The binder covered a surface of phosphoglycolate phosphatase from an unclassified Okeania (the sequence may represent a single domain) formed by a helix, two strands and neighbouring loops. It was a nanobody of 114 residues, and both chains are numbered sequentially, not by an antibody scheme. All structures and changes in binding described here were computed, and none was measured.

Target sequence: MAKIRLLKISKTENIQPEEIVYIGDEARDISASKKAKVKVIAVTWGFNSREVLSDYQPDALVDKPEELMAVINNF

Starting nanobody: QVQLVESGGGLVQAGGSLRLSCAASGSSSDYLLMGWYRQAPGKQRELVAAILFSGSIWYADSVKGRFTLSRDNAKNTVYLQMNSLKPEDTAVYYCNVLTDRPYWGQGTQVTVSS

This is the structural model for those sequences.
């Protein structure tokens, strides 16, 4: 949780759960997000390796920062 | 909206150093990603380095070990320390900040002479 960032995609002050995307670099971020029923993007250049993160089946796995906005917009 | 103020570019001899800075300000406080792109004449713009809100930093292979990205969270400012500069580092460097949308600086020229 300490390394998870909630990205607000809403254009209003009232944010619905489906408008939230978690972004994290640890396997536990993926597990927690799935329990909360919130979409999660795992980035591979941080704490956990790509292989570890992939095993937890994030909604998206991102290898380069420039891919982030396109992935977020595809949700 | 986010405003970006870039500084630190210039002309330097090969082997030299420069430090770029980019201060972000505005109504948004959720800076997901901050970093630098560069574009050399006739080439596509490429990502050089970026720091995620968590502090994790990504570097292009061509700059690893020579460039260091850092962030001052109190000032929402990122710095790119560029050491051991090579002529192929010559480009316009653009600050990039990602919130719910991307914001771009006006660009600063870095020229490395041999």
């Amino acid at each position: 949780m300490a390394k998870i960032r909630l990205l607000k995609i809403s254009k209003t002050e009232n944010i619905q759960p489906e408008e939230i995307v978690y972004i994290g670099d640890e396997a536990r971020d993926i597990s927690a997000s799935k329990k909360a029923k919130v979409k999660v993007i795992a980035v591979t250049w941080g704490f956990n390796s790509r292989e570890v993160l992939s095993d937890y089946q994030p909604d998206a796995l991102v290898d380069k920062p420039e891919e982030l906005m396109a992935v977020i917009n595809n949700f | 909206q986010v405003q970006l103020v870039e500084s630190g570019g210039g002309l330097v001899q090969a082997g030299g150093s420069l430090r770029l800075s980019c201060a972000a300000s505005g109504s948004s406080s959720d800076y997901l990603l901050m970093g630098w792109y560069r574009q050399a004449p006739g080439k596509q713009r490429e990502l050089v380095a970026a720091i995620l809100f968590s502090g994790s930093i990504w570097y292009a292979d061509s700059v690893k070990g020579r460039f260091t990205l850092s962030r001052d969270n109190a000032k929402n400012t990122v710095y790119l320390q560029m050491n051991s500069l090579k002529p192929e580092d010559t480009a316009v460097y653009y600050c990039n900040v990602l919130t719910d949308r991307p914001y771009w600086g006006q660009g600063t020229q870095v020229t490395v002479s041999s």

Each step introduced substitutions into the template, the best design up to that point. The first made Leu52→Asp/Trp58→Tyr in CDR2, where Leu52 grazed the target's Val43 and Leu68, and Trp58 rested on its Trp45 and Pro65. The predicted effect was negative. The variant could not be placed reliably, perhaps because a carboxylate is poorly suited to such nonpolar surroundings, although the smaller ring at 58 may also have mattered.

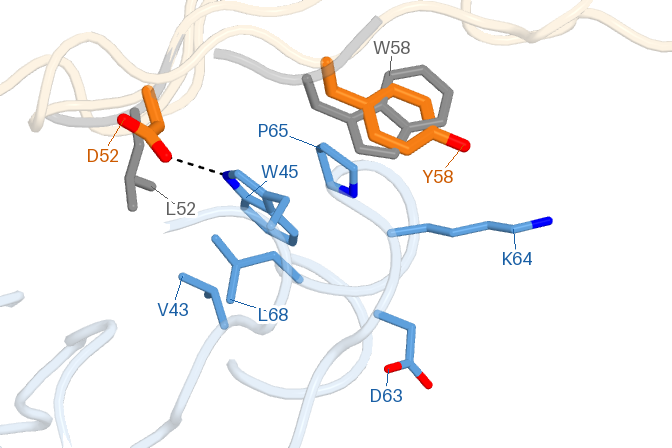
Leu52→Asp/Trp58→Tyr near the target's Val43, Trp45, Pro65 and Leu68, with old side chains gray, new ones orange and target residues blue. These views use one predicted model apiece and draw its polar contacts as dashes; the text goes by what most predictions agree on, which may be fewer bonds.

Ser56→Tyr/Thr99→Leu replaced a serine hydrogen-bonded to the target's Asp25 and a CDR3 threonine that brushed its Leu7 and Met69. This variant was predicted to bind much more weakly and was discarded. Its placement was uncertain, so the loss of the hydrogen bond could not be separated from the added bulk.

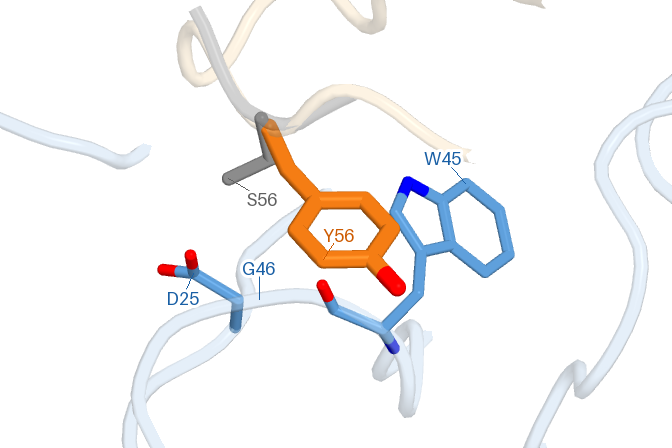
Ser56→Tyr overlaid on the earlier pose, beside the target's Asp25, Trp45 and Gly46.

The third step was Leu32→Gly/Phe53→Trp/Leu98→Lys. Leu32, in CDR1, lay against the target's Leu7 and Ile23, Phe53 against Lys3, Ile4, Arg5 and Ile23, and Leu98 against Met69. The predicted effect was strongly negative. No dependable complex emerged, plausibly because three hydrophobic contacts were disturbed at once, one by removing the side chain altogether.

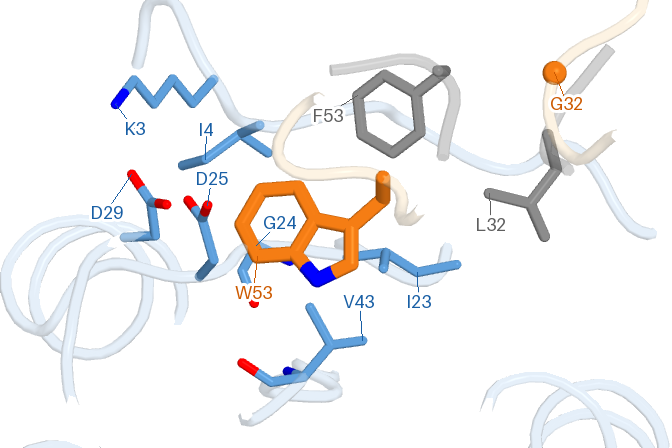
Leu32→Gly/Phe53→Trp overlaid on the earlier pose, near the target's Lys3, Ile4 and Ile23.

Leu32→Phe/Ser56→Leu again altered the leucine touching the target's Leu7 and Ile23 and the serine bonded to its Asp25. The design was predicted to bind much more tightly and became the template. Phe32 kept both partners and also reached the helix at Leu68, Met69 and Ile72, while Leu56 lay across Asp25, Trp45 and Gly46. Broader nonpolar burial probably outweighed the lost hydrogen bond and Phe53's separation from Ile23, though neither substitution was tested alone.

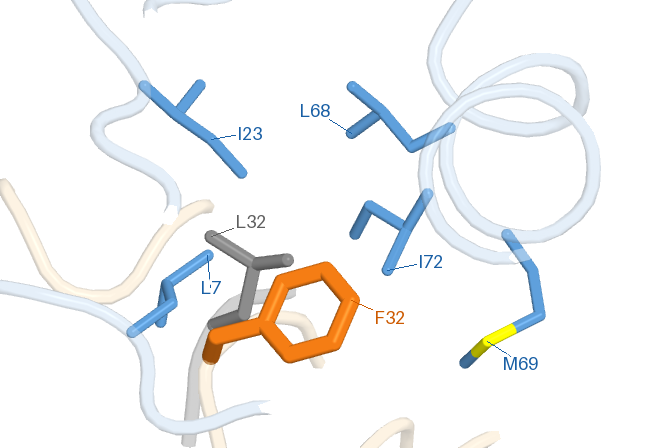
Leu32→Phe among the target's Leu7, Ile23, Leu68, Met69 and Ile72.

Next came Leu56→Asn/Trp58→Tyr, affecting two residues that shared the target's Trp45, with Leu56 also touching Asp25 and Gly46, and Trp58 touching Pro65. Predicted binding was much weaker, and the template stood. No reliable arrangement was found. Both replacements offered less hydrophobic surface to Trp45, a possible explanation.

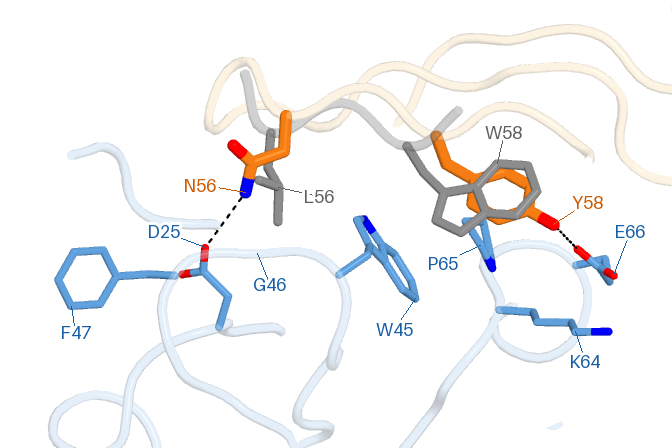
Leu56→Asn/Trp58→Tyr around the target's Asp25, Trp45, Gly46 and Pro65.

In CDR3, Thr99→Tyr/Pro102→Leu exchanged two residues that only skimmed the target's Met69. The predicted effect was negative. Neither new side chain held a consistent contact, and the binder's Phe32 lost Leu68 and Met69. Added bulk or the removal of proline's backbone constraint may have shifted the binder against the helix.

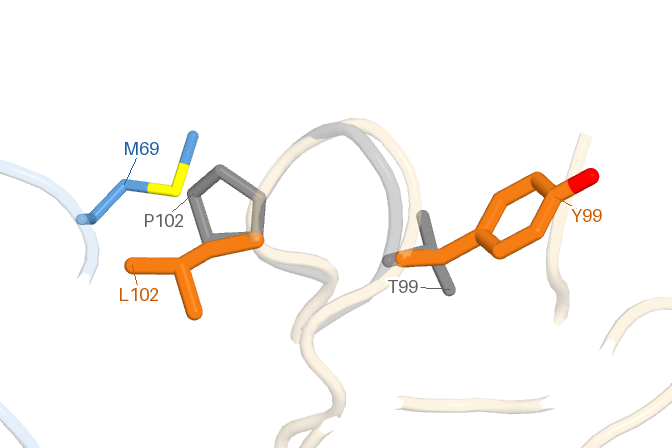
Thr99→Tyr/Pro102→Leu near the target's Met69.

Phe32→Asn/Thr99→Arg replaced the ring that spanned the target's Leu7, Ile23, Leu68, Met69 and Ile72, along with the threonine at the edge of Met69. The resulting design was predicted to bind more weakly. Asn32 merely brushed Arg5 and Leu6, and Arg99 found no lasting partner. A small polar amide was presumably unable to cover the hydrophobic patch.

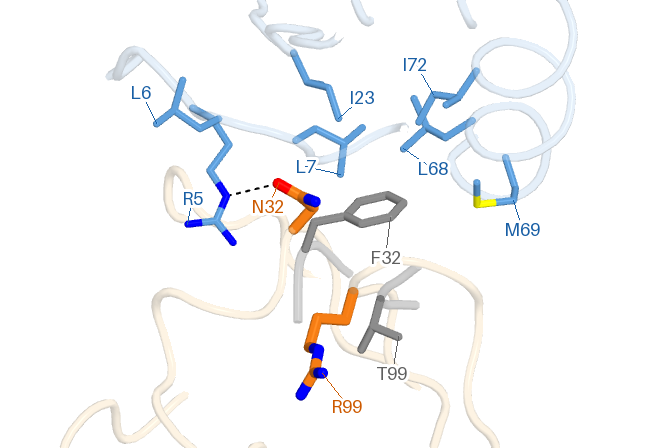
Phe32→Asn/Thr99→Arg with the target's Leu7, Ile23, Leu68, Met69 and Ile72.

The eighth step made Ala50→Leu/Leu52→Ile. Ala50 sat on the target's Pro65, and Leu52 lightly touched Ile23, Val43, Trp45 and Leu68. Although the chemistry remained nonpolar, the predicted effect was strongly negative. Leu50 retained Pro65 and Ile52 met Ile4, but the binder's Leu33 moved from Pro65 to Leu68, and Phe32 lost Leu68 and Met69. This suggested that extra volume or different branching had disrupted a close fit.

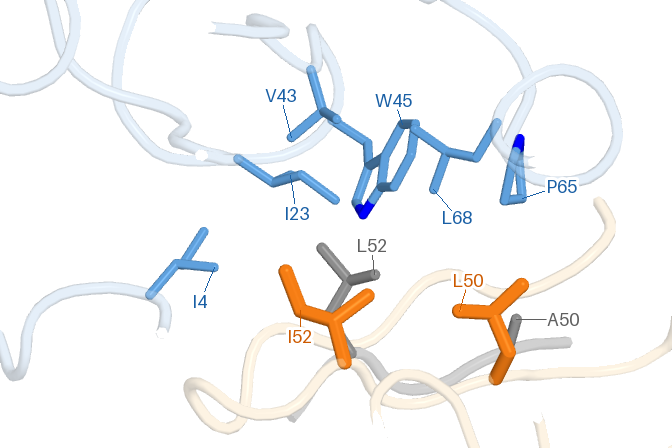
Ala50→Leu/Leu52→Ile near the target's Ile4, Ile23, Val43 and Pro65.

Leu52→Asn/Phe53→Leu/Ile57→Tyr changed the same lightly engaged leucine, a phenylalanine now resting on the target's Ile4, and an isoleucine bordering its Trp45. Much weaker binding was predicted, and the template was retained. The variant lacked a trustworthy position on the target. As in the first step, a polar group at 52 was a possible cause, but it was not isolated.

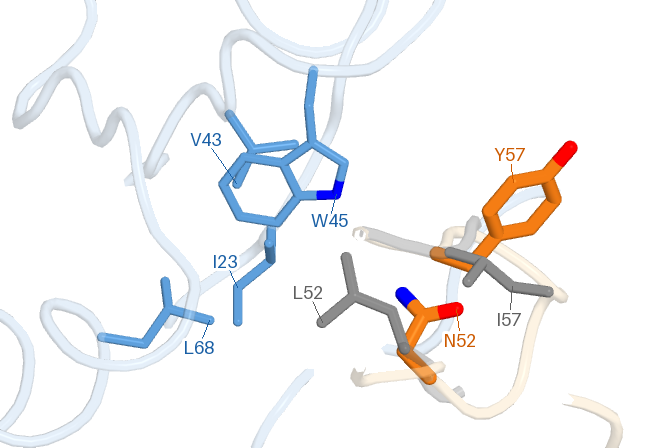
Leu52→Asn/Ile57→Tyr overlaid on the earlier pose, near the target's Ile23, Val43, Trp45 and Leu68.

With Phe53→Met/Thr99→Ser, the residues replaced were the ring on the target's Ile4 and the threonine grazing its Met69. The predicted effect was positive, and both substitutions were carried forward. Met53 lay against Arg5, Ser99 skimmed Leu7 and Met69, and the binder's Pro102 settled onto Met69. A flexible chain at 53 or a smaller one at 99 may have allowed CDR3 to sit closer.

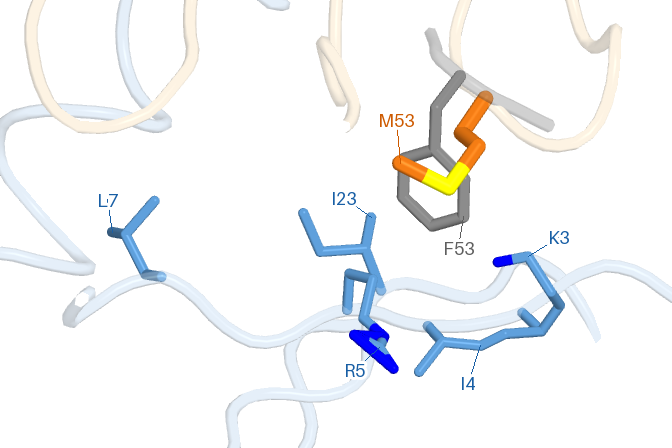
Phe53→Met beside the target's Lys3, Ile4 and Arg5.

Met53→Leu/Leu98→Asp then tested the residues lying on the target's Arg5 and Met69, respectively. Predicted binding was essentially unchanged, so the template was kept. Both replacements preserved those contacts, while the binder's Leu52 gained Ile23 and Pro102 lost Met69. Tolerance of aspartate suggested that position 98 did not strictly require a hydrophobic side chain, unless the two changes offset each other.

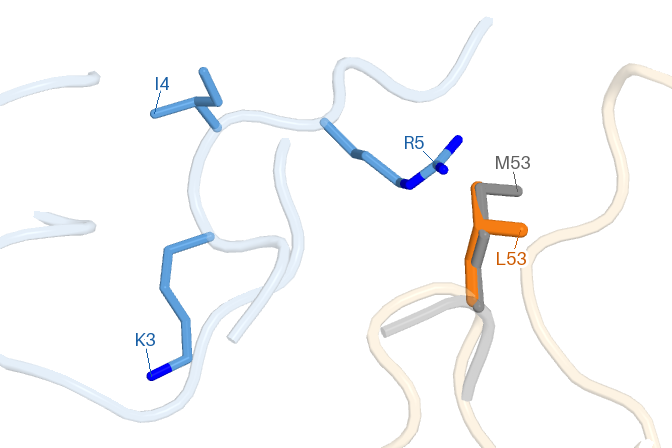
Met53→Leu beside the target's Lys3, Ile4 and Arg5.

At the twelfth step, Leu52→Tyr/Arg101→Met replaced a leucine now pressed against the target's Trp45 and an arginine only marginally touching its Met69. The pair was predicted to bind much more weakly. No convincing complex was obtained. The space at 52 may have been too confined for a ring, although a role for Arg101 could not be excluded.

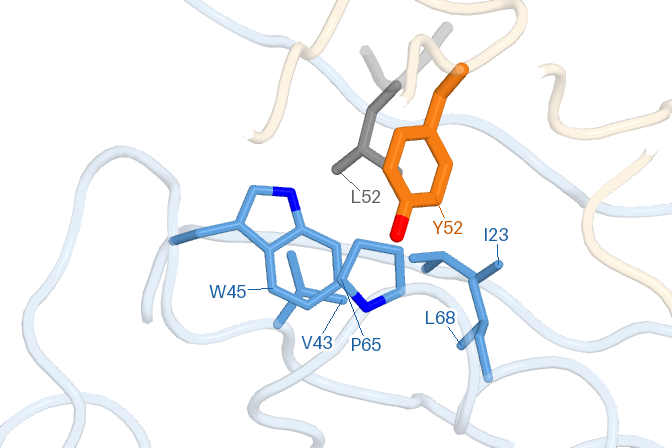
Leu52→Tyr among the target's Ile23, Val43, Trp45, Pro65 and Leu68.

Ser54→Pro/Leu56→Lys altered a serine just reaching the target's Lys3 and the leucine covering its Asp25, Trp45 and Gly46. The predicted effect was strongly negative. Pro54 made no persistent contact, and Lys56 hydrogen-bonded to the Trp45 backbone. The binder shifted, bringing Leu52 onto Pro65 and Trp58 onto Glu66 but taking Phe32 away from Ile23, Leu68 and Met69. The new contacts apparently could not compensate for that lost burial.

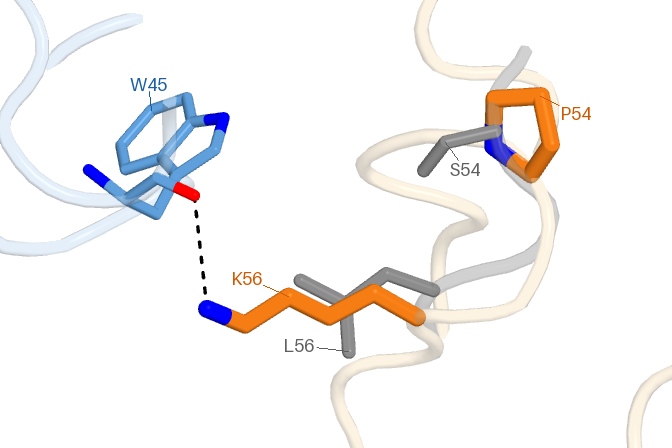
Ser54→Pro/Leu56→Lys by the target's Trp45, with the old binder overlaid on the new pose.

Ser54→Tyr/Ile57→Val/Ser99→Thr involved three peripheral residues, which brushed the target's Lys3, its Trp45, and its Leu7 and Met69, respectively. This design was predicted to bind more tightly and became the template. Tyr54 lay against Met1, Ala2, Gly24 and Asp25, and formed hydrogen bonds to Asp25, including its backbone. Val57 and Thr99 remained marginal, framework Tyr37 gained Glu66, and Leu52 traded Trp45 for Ile23. Tyr54, combining a broad ring with a hydroxyl, was the likeliest contributor, though it was not tested alone.

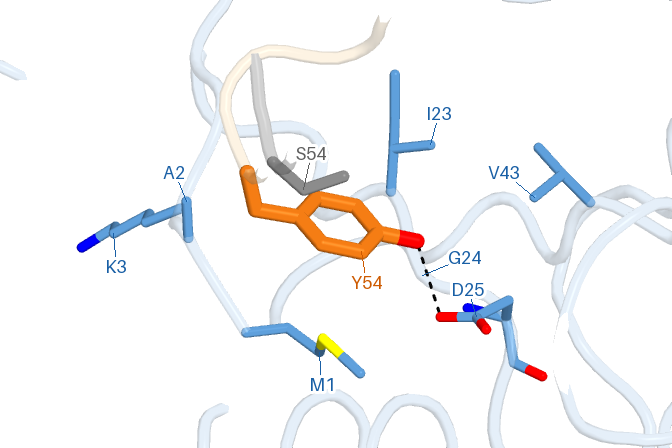
Ser54→Tyr against the target's Met1, Ala2, Gly24 and Asp25.

Leu56→Val/Trp58→Leu shrank the side chains that together covered the target's Asp25, Trp45, Gly46 and Pro65. Much weaker binding was predicted. The variant could not be positioned with confidence, which suggested that nonpolar character was insufficient here without adequate reach.

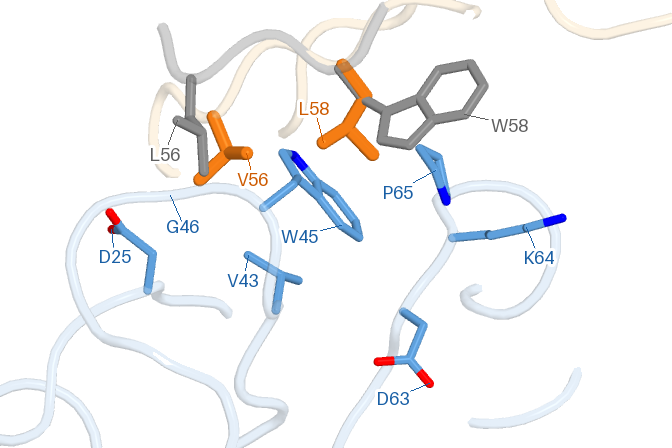
Leu56→Val/Trp58→Leu overlaid on the earlier pose, near the target's Asp25, Trp45, Gly46 and Pro65.

Tyr54→Leu/Leu56→Gly replaced both residues engaging the target's Asp25, the hydrogen-bonding tyrosine and the leucine that also covered Trp45 and Gly46. The predicted effect was strongly negative. Leu54 touched only Ala2, Gly56 scarcely reached Asp25 and Trp45, Phe32 lost Leu68 and Met69, and Leu52 lost Ile23. Removing this support from CDR2 seemed to loosen the wider interface.

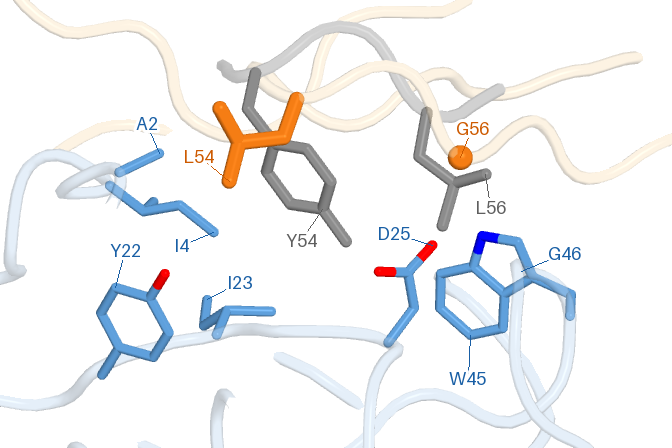
Tyr54→Leu/Leu56→Gly near the target's Ala2, Asp25, Trp45 and Gly46.

Leu52→Tyr/Tyr54→Leu/Leu56→Ile changed the leucine on the target's Ile23, the tyrosine bonded to its Asp25 and the leucine over its Trp45. The variant was predicted to bind much more weakly. Its placement was unresolved, and crowding at 52, lost hydrogen bonds at 54 and altered branching at 56 were all possible causes.

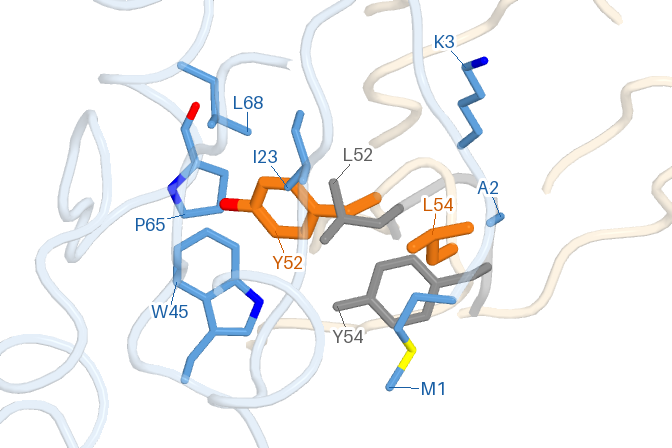
Leu52→Tyr/Tyr54→Leu overlaid on the earlier pose, near the target's Met1, Ala2, Ile23 and Trp45.

The best design was therefore that of the fourteenth step, which differed from the start by Leu32→Phe/Phe53→Met/Ser54→Tyr/Ser56→Leu/Ile57→Val. It was predicted to bind much more tightly than the starting nanobody, through a confidently modelled interface.

Final nanobody: QVQLVESGGGLVQAGGSLRLSCAASGSSSDYFLMGWYRQAPGKQRELVAAILMYGLVWYADSVKGRFTLSRDNAKNTVYLQMNSLKPEDTAVYYCNVLTDRPYWGQGTQVTVSS

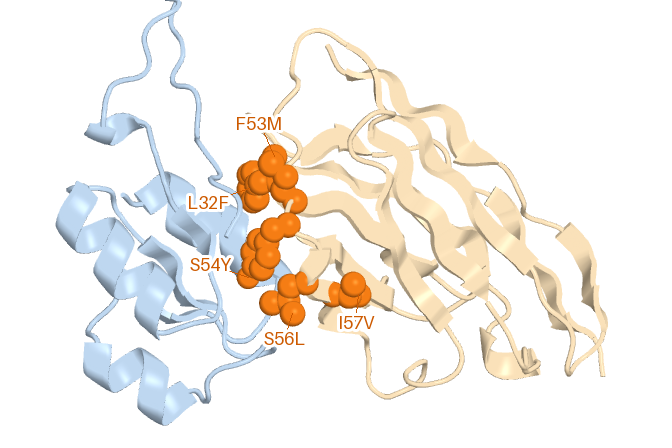
The final complex, with the target pale blue, the binder pale orange and side chains differing from the start as orange spheres.

Taken together, the predictions favored closely fitted hydrophobic coverage with a polar anchor at the target's Asp25. The preferred binder had phenylalanine at 32 spanning Ile4, Ile23 and the helical Leu68, Met69 and Ile72, tyrosine at 54 hydrogen-bonding to Asp25, and leucine at 56 and tryptophan at 58 sharing Trp45. Leu33, Leu47 and a small Ala50 covered Pro65, and Leu52 met Ile23. Positions 53 and 98 appeared more permissive, accepting methionine or leucine, and leucine or aspartate, respectively. Because substitutions were always combined, individual effects remained inferences, but the predictions argued against small or polar residues at 32, bulk at 50 or 99, loss of the tyrosine at 54, and every tested departure from Leu52, Leu56 or Trp58.